# Fitting a nanobody to the strands of dipeptidase E

An exposed protein strand poses two chemical problems for a binder: its backbone needs hydrogen-bond partners, while its greasy side chains favor cover from water. The site studied here, on peptidase S51 dipeptidase E from Bifidobacterium, combined such strands with charged residues in neighboring loops and a helix.

Target sequence: MKQLFLTSSFAEVADKVEDAAGDSLKGRTVAFIATANLPEESDWYVRDARKAFADLGCRIDELEISTADQDTIRKSLEEDELIYLSGGNTFFLLQELQKTGAGEQIKDQVNRGKLYIGESAGSVVTGPDIAYLEAMDPRSAAPDLTSTEGLNLVDFHPLPHYTEEPFAETNYQIIEQYRDSLPIVAITNSQVIRVCDRCLSIL

Starting nanobody: QVQLQESGGGLVQAGGSLRLSCAASGSTFSIKYMGWYRQAPGKQRELVAVIFNSYTNYADSVKGRFTISRDNAKNTVYLQMDSLRPEDTAVYYCNASLVYMGGESYWGQGTQVTVSS

Here is the predicted structure of the unmutated complex.
């Protein structure tokens, strides 16, 4: 039973996550993966996400997949009750997921029913391919990336920050370029894509 | 330009069934999302069901009673409505778009469904 909670801004919608999960998250351990933020100059949305999980009563297991050893990655992803991937550079995130094998491990855990929470880049990476994000995120941050194939957890392409500054013009450019070829689902900072197997809801 | 033509509405007794159809025509090659909304007198238009790629979404009030399906070859969406209740009485509108939750959206003229007790 696959469950995804895909957001533009997790902190703005964190009050919706327990209802979507159908249970309290208090005391739950979250594998907190902020790898997407590493090439970024600012981390305020990561700090906000961390606070939001703390306010929900979660225990945060900080997991930096780009530097953690393989046993740590495997154990955290297997033992933690939730998986969160932050915003940042989507291409860098995908590069590190591929290089470390963490992407396949995340897919396995989510396909077994573990709740996935994505924010911005962490939402986009769940789709079939991330190439459509080039206008928003510089691909140069990921020089070792050889494939833009995503995690394939969903069969649509999330487009976060719809109508939100400073992303609004870039969102329109992406939609204009790709709407005829890609199944896009666009969300604002206050909306969530909730996936439960074959049921898709916008919260 | 996309045009949507609805059919299948009418009067039915409570507990009965109806099947709505909506055929899309015109520049339809890019439609990814099709669905049904309804509006009862004095109420806001509300989502009933949507089909998007391999996903479906239903309003809680119709889950288990209504089924959305799509024939991509005909660019037609269907709404099978079973176990109808008087509160299902509304004008049902077909909706289609190229991007879910963003971009162009097209609406049909609506078809009346009346459920008598």
């Amino acid at each position: 039973m696959k469950q995804l909670f895909l957001t533009s801004s997790f902190a703005e919608v964190a009050d919706k996550v327990e209802d979507a999960a159908g249970d309290s998250l208090k005391g739950r351990t979250v594998a907190f993966i902020a790898t997407a933020n590493l090439p970024e100059e600012s981390d305020w949305y990561v700090r906000d996400a961390r606070k939001a999980f703390a306010d929900l009563g979660c225990r945060i297991d900080e997991l930096e997949i780009s530097t953690a050893d393989q046993d740590t990655i495997r154990k955290s992803l297997e033992e933690d009750e939730l998986i969160y991937l932050s915003g940042g550079n989507t291409f860098f995130l995908l590069q590190e997921l591929q290089k470390t094998g963490a992407g396949e491990q995340i897919k396995d855990q989510v396909n077994r029913g573990k709740l996935y929470i994505g924010e911005s880049a962490g939402s986009v990476v769940t789709g079939p391919d991330i190439a459509y994000l080039e206008a928003m995120d510089p691909r140069s941050a990921a020089p070792d990336l050889t494939s833009t194939e995503g995690l394939n957890l969903v069969d649509f392409h999330p487009l976060p920050h719809y109508t939100e500054e400073p992303f609004a013009e870039t969102n329109y450019q992406i939609i204009e370029q790709y709407r005829d070829s890609l199944p896009i689902v666009a969300i604002t900072n206050s909306q969530v894509i909730r996936v439960c197997d074959r049921c898709l809801s916008i919260l | 330009q996309v045009q949507l033509q609805e059919s299948g509405g009418g009067l039915v007794q409570a507990g009965g069934s109806l099947r709505l159809s909506c055929a899309a025509s015109g520049s339809t090659f890019s439609i990814k999302y099709m669905g049904w909304y309804r509006q009862a007198p004095g109420k806001q238009r509300e989502l009933v069901a949507v089909i998007f790629n391999s996903y479906t979404n239903y309003a809680d009030s119709v889950k288990g009673r209504f089924t959305i399906s799509r024939d991509n070859a005909k660019n037609t969406v269907y709404l099978q409505m079973d176990s109808l209740r008087p509160e299902d009485t509304a004008v049902y509108y077909c909706n289609a778009s190229l991007v879910y939750m963003g971009g162009e959206s097209y609406w049909g003229q609506g078809t009346q469904v009346t459920v008598s007790s």

All structures and outcomes below came from computation, and none from experiment. Numbering runs sequentially along each chain rather than by an antibody scheme, so residues up to 117 mentioned here are the binder's and higher ones the target's. Each mutant was made from, and compared with, the best design so far, called the parent.

## F52D

Phe52, in the binder's CDR2 loop, lay against target Phe156, Pro183, Val185 and Leu200. Mutant F52D had sharply diminished predicted binding. No reliable binding arrangement emerged, probably because a short, charged carboxylate covers a hydrophobic patch poorly and is costly to strip of water.

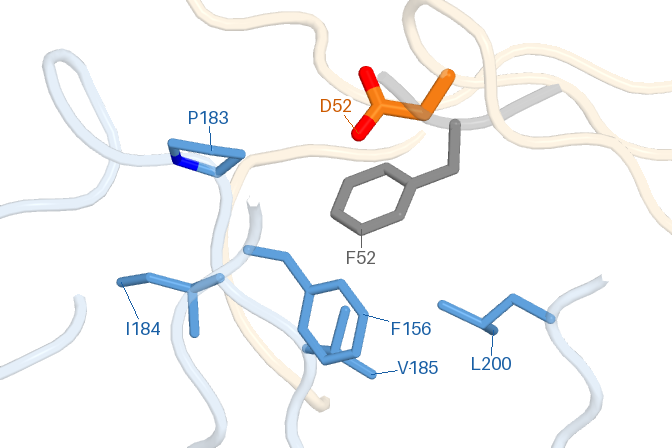
F52D laid onto the parent's pose near Phe156, Pro183, Val185 and Leu200, with the old side chain gray, the new one orange and target residues blue. Only one of the repeated predictions is pictured each time, with dashes for its possible hydrogen bonds; the discussion ignores those that don't recur across predictions.

## Y55F

Tyr55 hydrogen-bonded to the backbone of target Asp155 and rested against Asp155, Phe156, Arg198 and Leu200. Introducing Y55F brought a steep decline in predicted binding. The mutant could not be placed with confidence. Since only a hydroxyl was removed, its hydrogen bond probably helped anchor the ring.

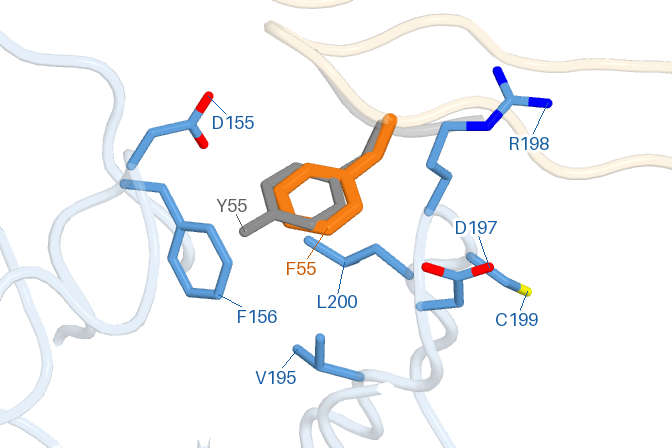
Y55F beside target Asp155, Phe156, Arg198 and Leu200.

## S54G

Ser54 formed a hydrogen bond with target Asp155. The short version for S54G: likely better binding. Gly54 only grazed Arg198, while binder Asn53 gave up one hydrogen bond to Asp155 and gained a backbone bond to Arg198. Glycine's flexibility may have let the turn settle more comfortably. This mutant became the parent.

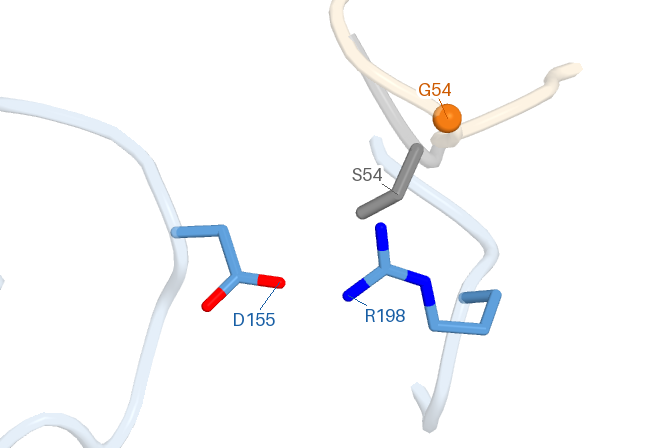
S54G near target Asp155 and Arg198.

## Y100R and G102A

In CDR3, Tyr100 paired its backbone with target Ile184 and Ala186 and covered Val185, Leu200 and Ile202; Gly102 brushed Tyr162. With Y100R and G102A, modelled binding was greatly diminished. No dependable pose was found. A positive charge on that greasy surface was a plausible cause, though the alanine may have contributed.

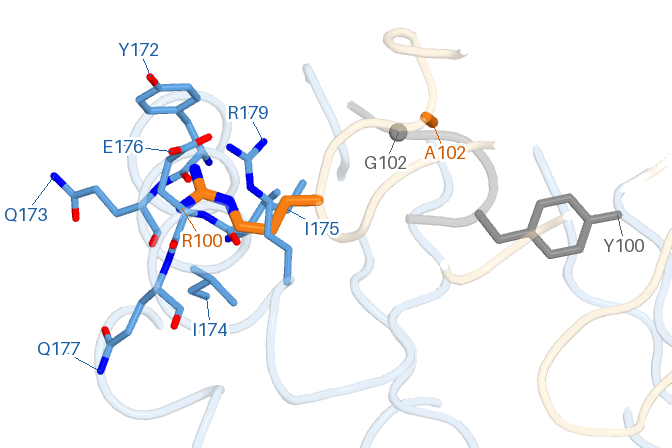
Y100R and G102A laid onto the parent's pose, with target Ile175, Glu176 and Arg179.

## S30K and N57M

Ser30, in CDR1, hydrogen-bonded to target Asp180, and Asn57 lay against Leu200 and Ser201. Introducing S30K and N57M produced a decline in expected binding. Lys30 scarcely reached Asp180, and Met57 touched Leu200 and Ile202. New contacts appeared elsewhere, but binder Phe52 and Asn53 left Pro183, and Tyr100 left Val185. The longer side chains may have shifted the fit, and the parent was kept.

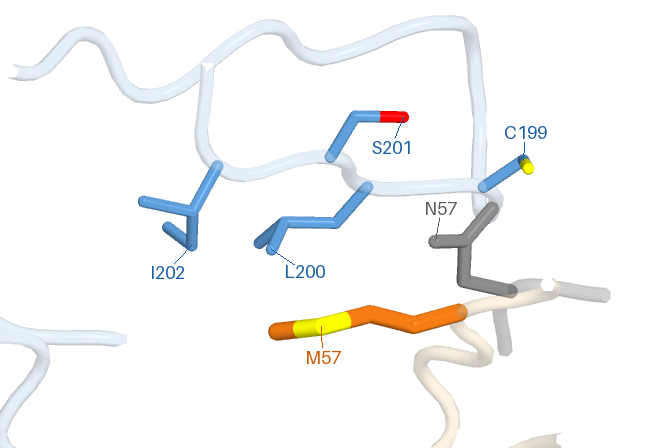
N57M beside target Leu200, Ser201 and Ile202.

## K32R and V99G

Lys32 bonded to the backbone of target Arg179 and leaned on Pro183, while Val99 contacted Arg179 and Ile184. The verdict on K32R with V99G: likely far worse binding. Arg32 kept similar contacts, bonding to the Asp180 backbone instead, but Gly99 hardly met Ile184. Binder Tyr100 lost both backbone partners and Leu98 left Arg179. Valine favors an extended backbone, so glycine may have loosened the strand, although neither swap was tested alone.

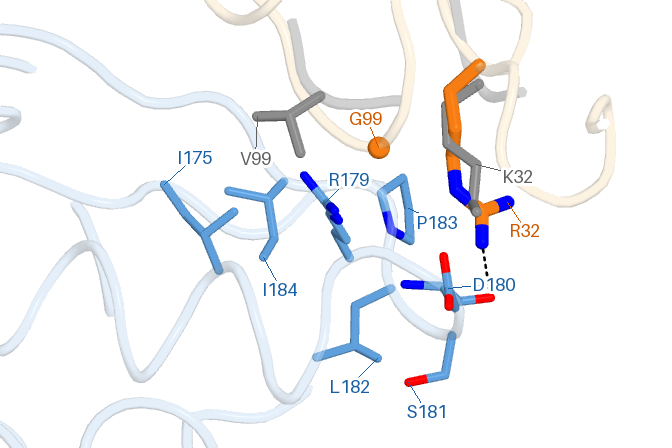
K32R and V99G near target Arg179, Asp180, Pro183 and Ile184.

## Y100N and G102W

Tyr100 supplied strand pairing and hydrophobic cover, whereas Gly102 just reached target Tyr162. Mutant Y100N/G102W showed diminished binding in the prediction. Asn100 retained only a hydrogen bond to the Ala186 backbone. Trp102 settled on Ile202, apparently too little to replace the tyrosine's broader coverage.

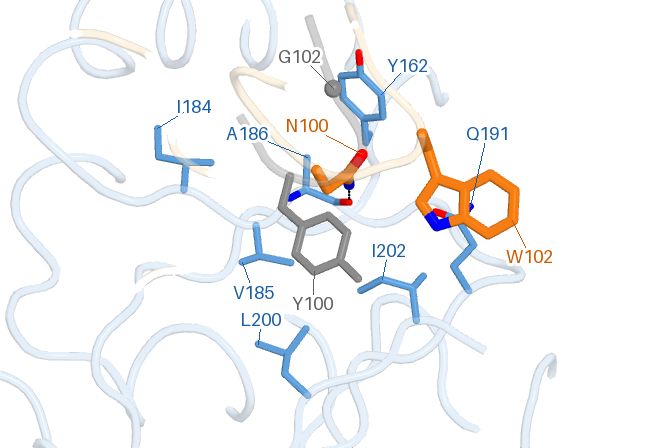
Y100N and G102W among target Tyr162, Val185, Ala186 and Ile202.

## L98I and V99I

Leu98 and Val99 both touched target Arg179, and Val99 also met Ile184. Introducing L98I and V99I gave no real shift in predicted binding. Ile98 stayed on Arg179, while Ile99 contacted Ile175 and Ile184. Both swaps conserved branched, nonpolar side chains, which probably explained the tolerance. Neither was carried forward.

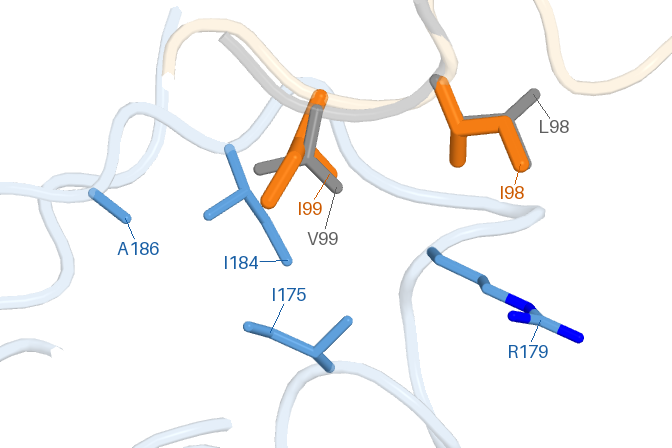
L98I and V99I near target Ile175, Arg179 and Ile184.

## G54N and Y100Q

Gly54 lightly touched target Arg198, and Tyr100 lay along the Ile184–Ala186 strand. In short, G54N with Y100Q meant likely much worse binding. No convincing complex formed in the model. Asparagine may have constrained the CDR2 turn while glutamine's polar amide left the greasy strand poorly covered.

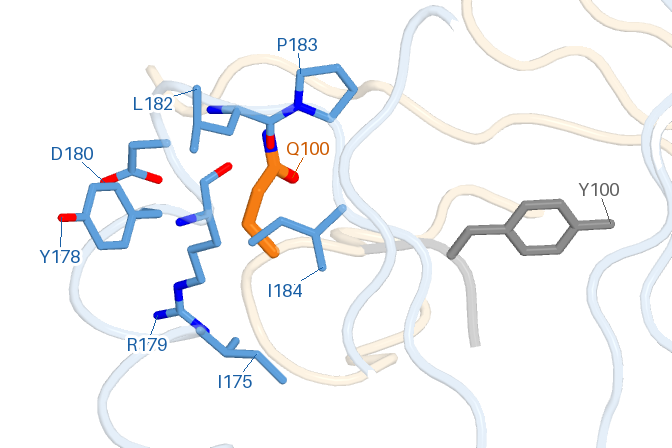
Y100Q laid onto the parent's pose, with target Ile175, Arg179, Pro183 and Ile184.

## Y100Q and G102L

The Tyr100 ring spanned target Val185, Leu200 and Ile202, and Gly102 sat at the fringe by Tyr162. Mutant Y100Q/G102L had diminished computed binding. Leu102 packed against Tyr162, but Gln100 only skimmed Ala186 and Ile202, and the strand pairing vanished. Binder Ser30, Lys32 and Leu98 also lost packing, suggesting that an added peripheral contact could not offset a loosened center.

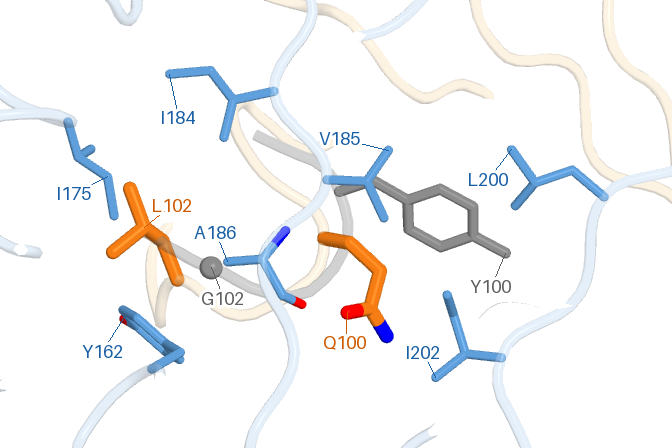
Y100Q and G102L near target Tyr162, Ala186 and Ile202.

## Y100F

Tyr100 held target Ile184 and Ala186 through its backbone and the nearby hydrophobic residues through its ring. Introducing Y100F led to a decline in modelled binding. Phe100 kept all those contacts, so they did not explain the preference for the hydroxyl.

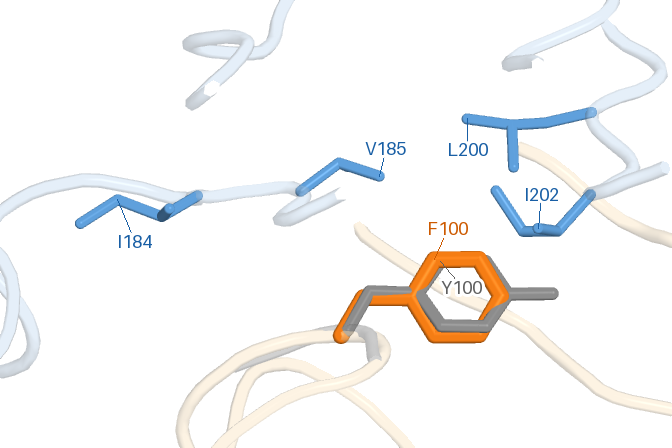
Y100F over target Ile184, Val185, Leu200 and Ile202.

## K32G and Y100L

Lys32 engaged target Arg179 and Pro183, while Tyr100 paired with Ile184 and Ala186. The summary for K32G with Y100L: likely far worse binding. Gly32 made no lasting contact, and binder Ser30 let go of Asp180. Leu100 kept Val185, Ala186 and Ile202 but lost Ile184 and Leu200. Despite a new backbone bond from Gly102 to Tyr162, shrinking both side chains probably removed too much support.

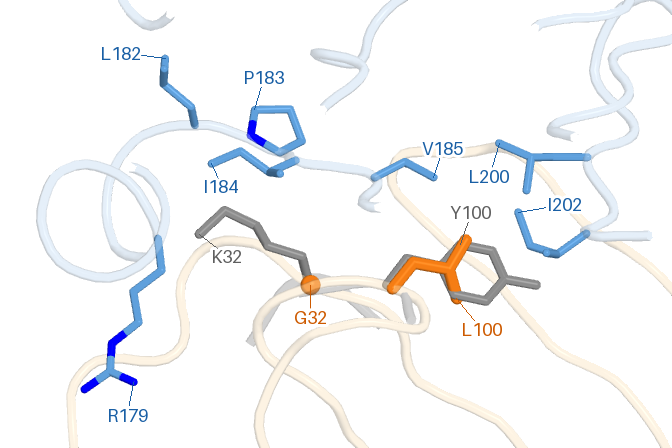
K32G and Y100L near target Arg179, Pro183, Val185 and Ile202.

## F52L and V99P

Phe52 covered the hydrophobic patch around target Val185, and Val99 touched Arg179 and Ile184. For mutant F52L/V99P, predicted binding was diminished. Leu52 reached only Val185, and Pro99 lay against Ile175 and Ala186. Binder Tyr55 gained a bond to Arg198, but Lys32 lost its hold and Tyr100 its pairing with Ile184. A smaller cover and a kinked strand could each have contributed.

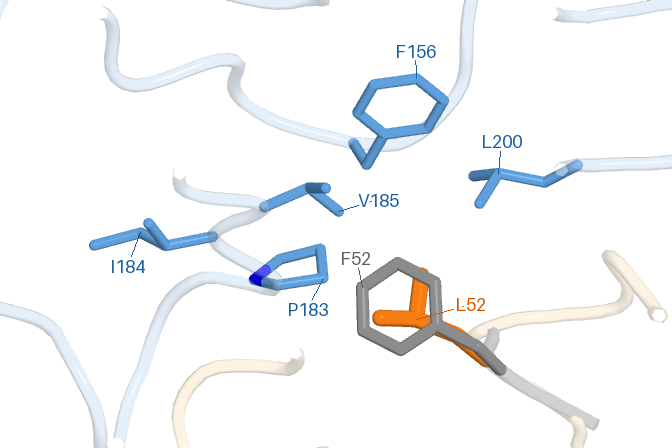
F52L beside target Phe156, Pro183, Val185 and Leu200.

## N53V and N57D

Asn53 bonded to the backbone of target Asp155, touched Pro183 and used its own backbone to bond to Arg198. Asn57 rested on Leu200 and Ser201. Introducing N53V and N57D yielded an improvement in predicted binding. Val53 gave up the Asp155 bond but kept the other contacts, while Asp57 added a hydrogen bond to Ser201. Valine may have suited the nonpolar proline ring, and carboxylates accept hydrogen bonds well, but the credit could not be divided. Both swaps joined S54G in the parent.

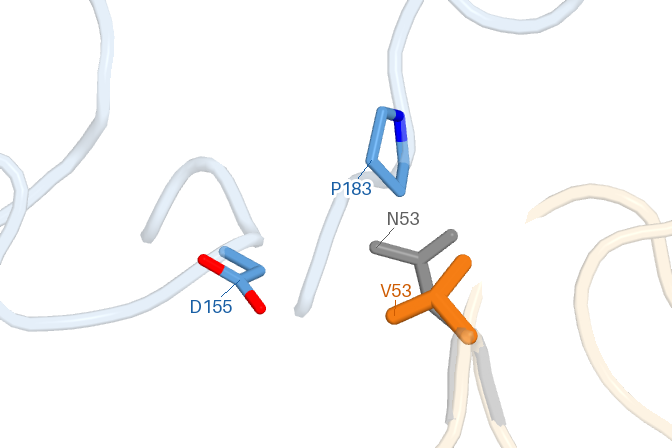
N53V near target Asp155 and Pro183.

## K32D and D57S

Lys32 now bonded to the backbones of target Arg179 and Asp180 and touched Pro183; Asp57 bonded to Ser201 beside Leu200. The short version for K32D with D57S: likely worse binding. Asp32 kept only Pro183, Ser57 made merely glancing contacts, and binder Ser30 lost Asp180. Aspartate cannot donate hydrogen bonds as lysine does and may have repelled Asp180, while serine was perhaps too short.

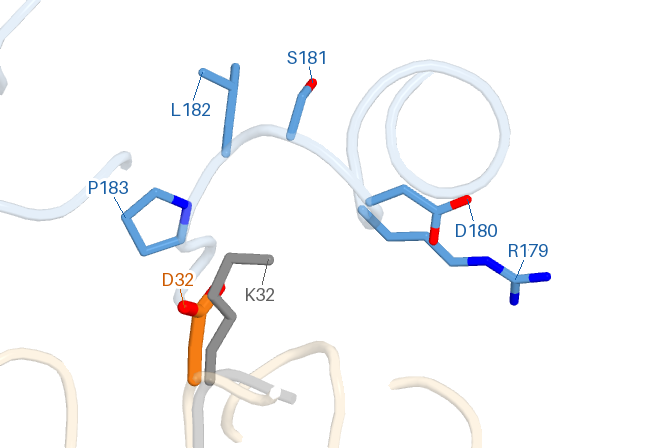
K32D near target Arg179, Asp180 and Pro183.

## S30G and L98R

Ser30 hydrogen-bonded to target Asp180, and Leu98 lay against Arg179. Mutant S30G/L98R showed enhanced binding in the model. Gly30 barely met either residue, but Arg98 kept the Arg179 contact and formed a salt bridge with Asp180. Binder Lys32 also gained Leu182, and the Gly103 backbone bonded to Tyr162. Arginine's long stem and charged tip plausibly served packing and charge pairing at once, though glycine may have helped by making room. Both swaps entered the parent.

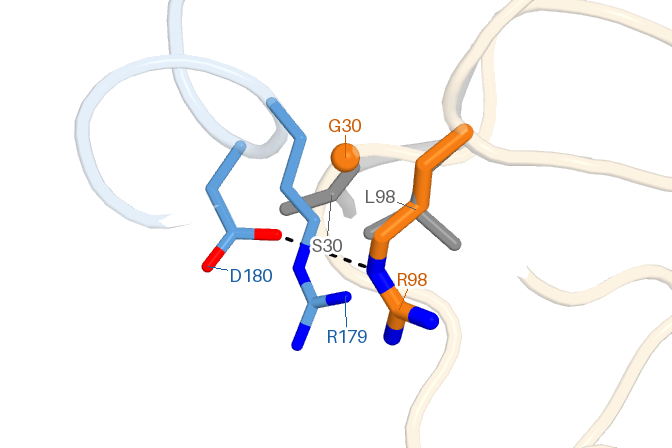
S30G and L98R beside target Arg179 and Asp180.

## Y55I and Y100M

Tyr55 bonded to the backbone of target Asp155 beside Phe156, and Tyr100 covered Val185, Leu200 and Ile202. Introducing Y55I and Y100M caused a severe decline in computed binding. The pose became uncertain. Both replacements were hydrophobic but lacked a ring and a hydroxyl, suggesting that greasiness alone was insufficient.

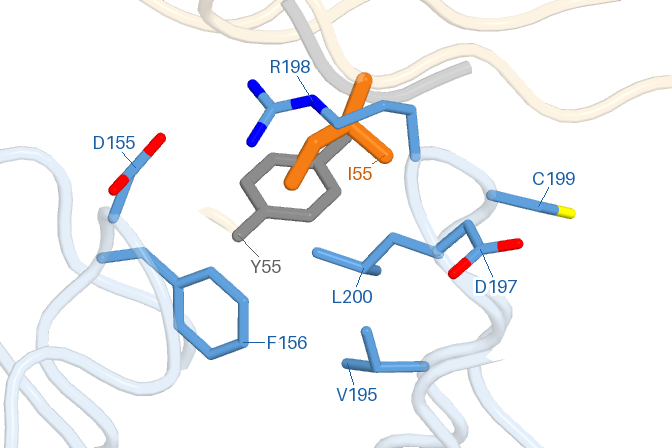
Y55I laid onto the parent's pose near target Asp155, Phe156, Arg198 and Leu200.

## V99P

Val99 contacted target Arg179 and Ile184, just ahead of the binder's strand-pairing Tyr100. The verdict on V99P: likely far worse binding. No trustworthy pose was obtained. Proline's ring restricts the backbone and probably distorted the pairing, consistent with the bond lost in F52L/V99P, although that mutant, on an earlier parent, had suffered less.

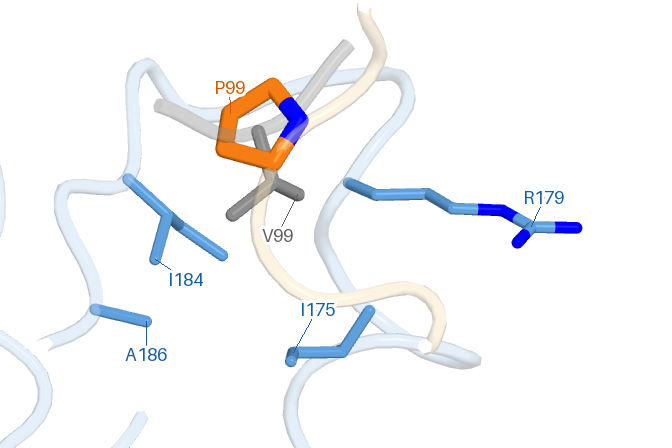
V99P laid onto the parent's pose near target Ile175, Arg179, Ile184 and Ala186.

## The resulting design

The best design carried S30G, N53V, S54G, N57D and L98R. Its predicted binding was far better than that of the starting nanobody, and its interface was modelled with confidence.

Final nanobody: QVQLQESGGGLVQAGGSLRLSCAASGSTFGIKYMGWYRQAPGKQRELVAVIFVGYTDYADSVKGRFTISRDNAKNTVYLQMDSLRPEDTAVYYCNASRVYMGGESYWGQGTQVTVSS

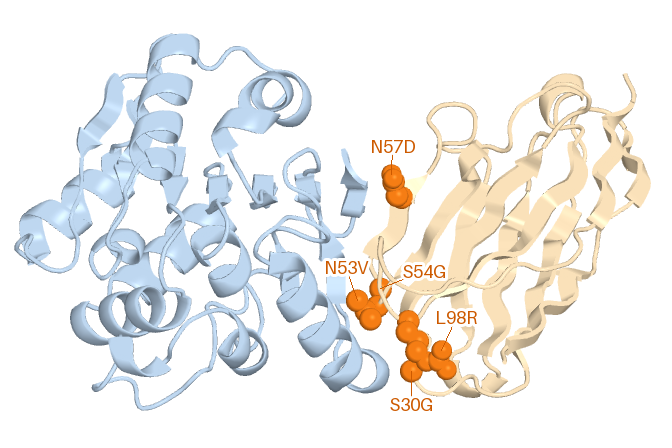
The whole final complex, with the target pale blue, the binder pale orange and side chains that differ from the start as orange spheres.

## What this target wants from a binder

The predictions favored backbone pairing at two places, binder Thr56 with target Arg198 and Leu200, and Tyr100 with Ile184 and Ala186, supported by aromatic side chains. Phe52 covered the patch around Phe156 and Val185, while tyrosine was preferred at both 55 and 100, even over phenylalanine. Position 99 suited a branched nonpolar residue, either valine or isoleucine.

Around this center, the models favored glycine in the turn at 54, Val53 against target Pro183 together with Asp57 bonding to Ser201, and Arg98 reaching Asp180 together with Gly30. Lys32 bonded to the backbone of the same helix. The last four swaps were supported only as pairs.

The predictions argued against a charge at 52, loss of either tyrosine hydroxyl, and proline at 99. Mutants with glycine at 99, or without the lysine at 32, also fared poorly, though always alongside another swap. Extra bulk at 102 never made up for replacing Tyr100.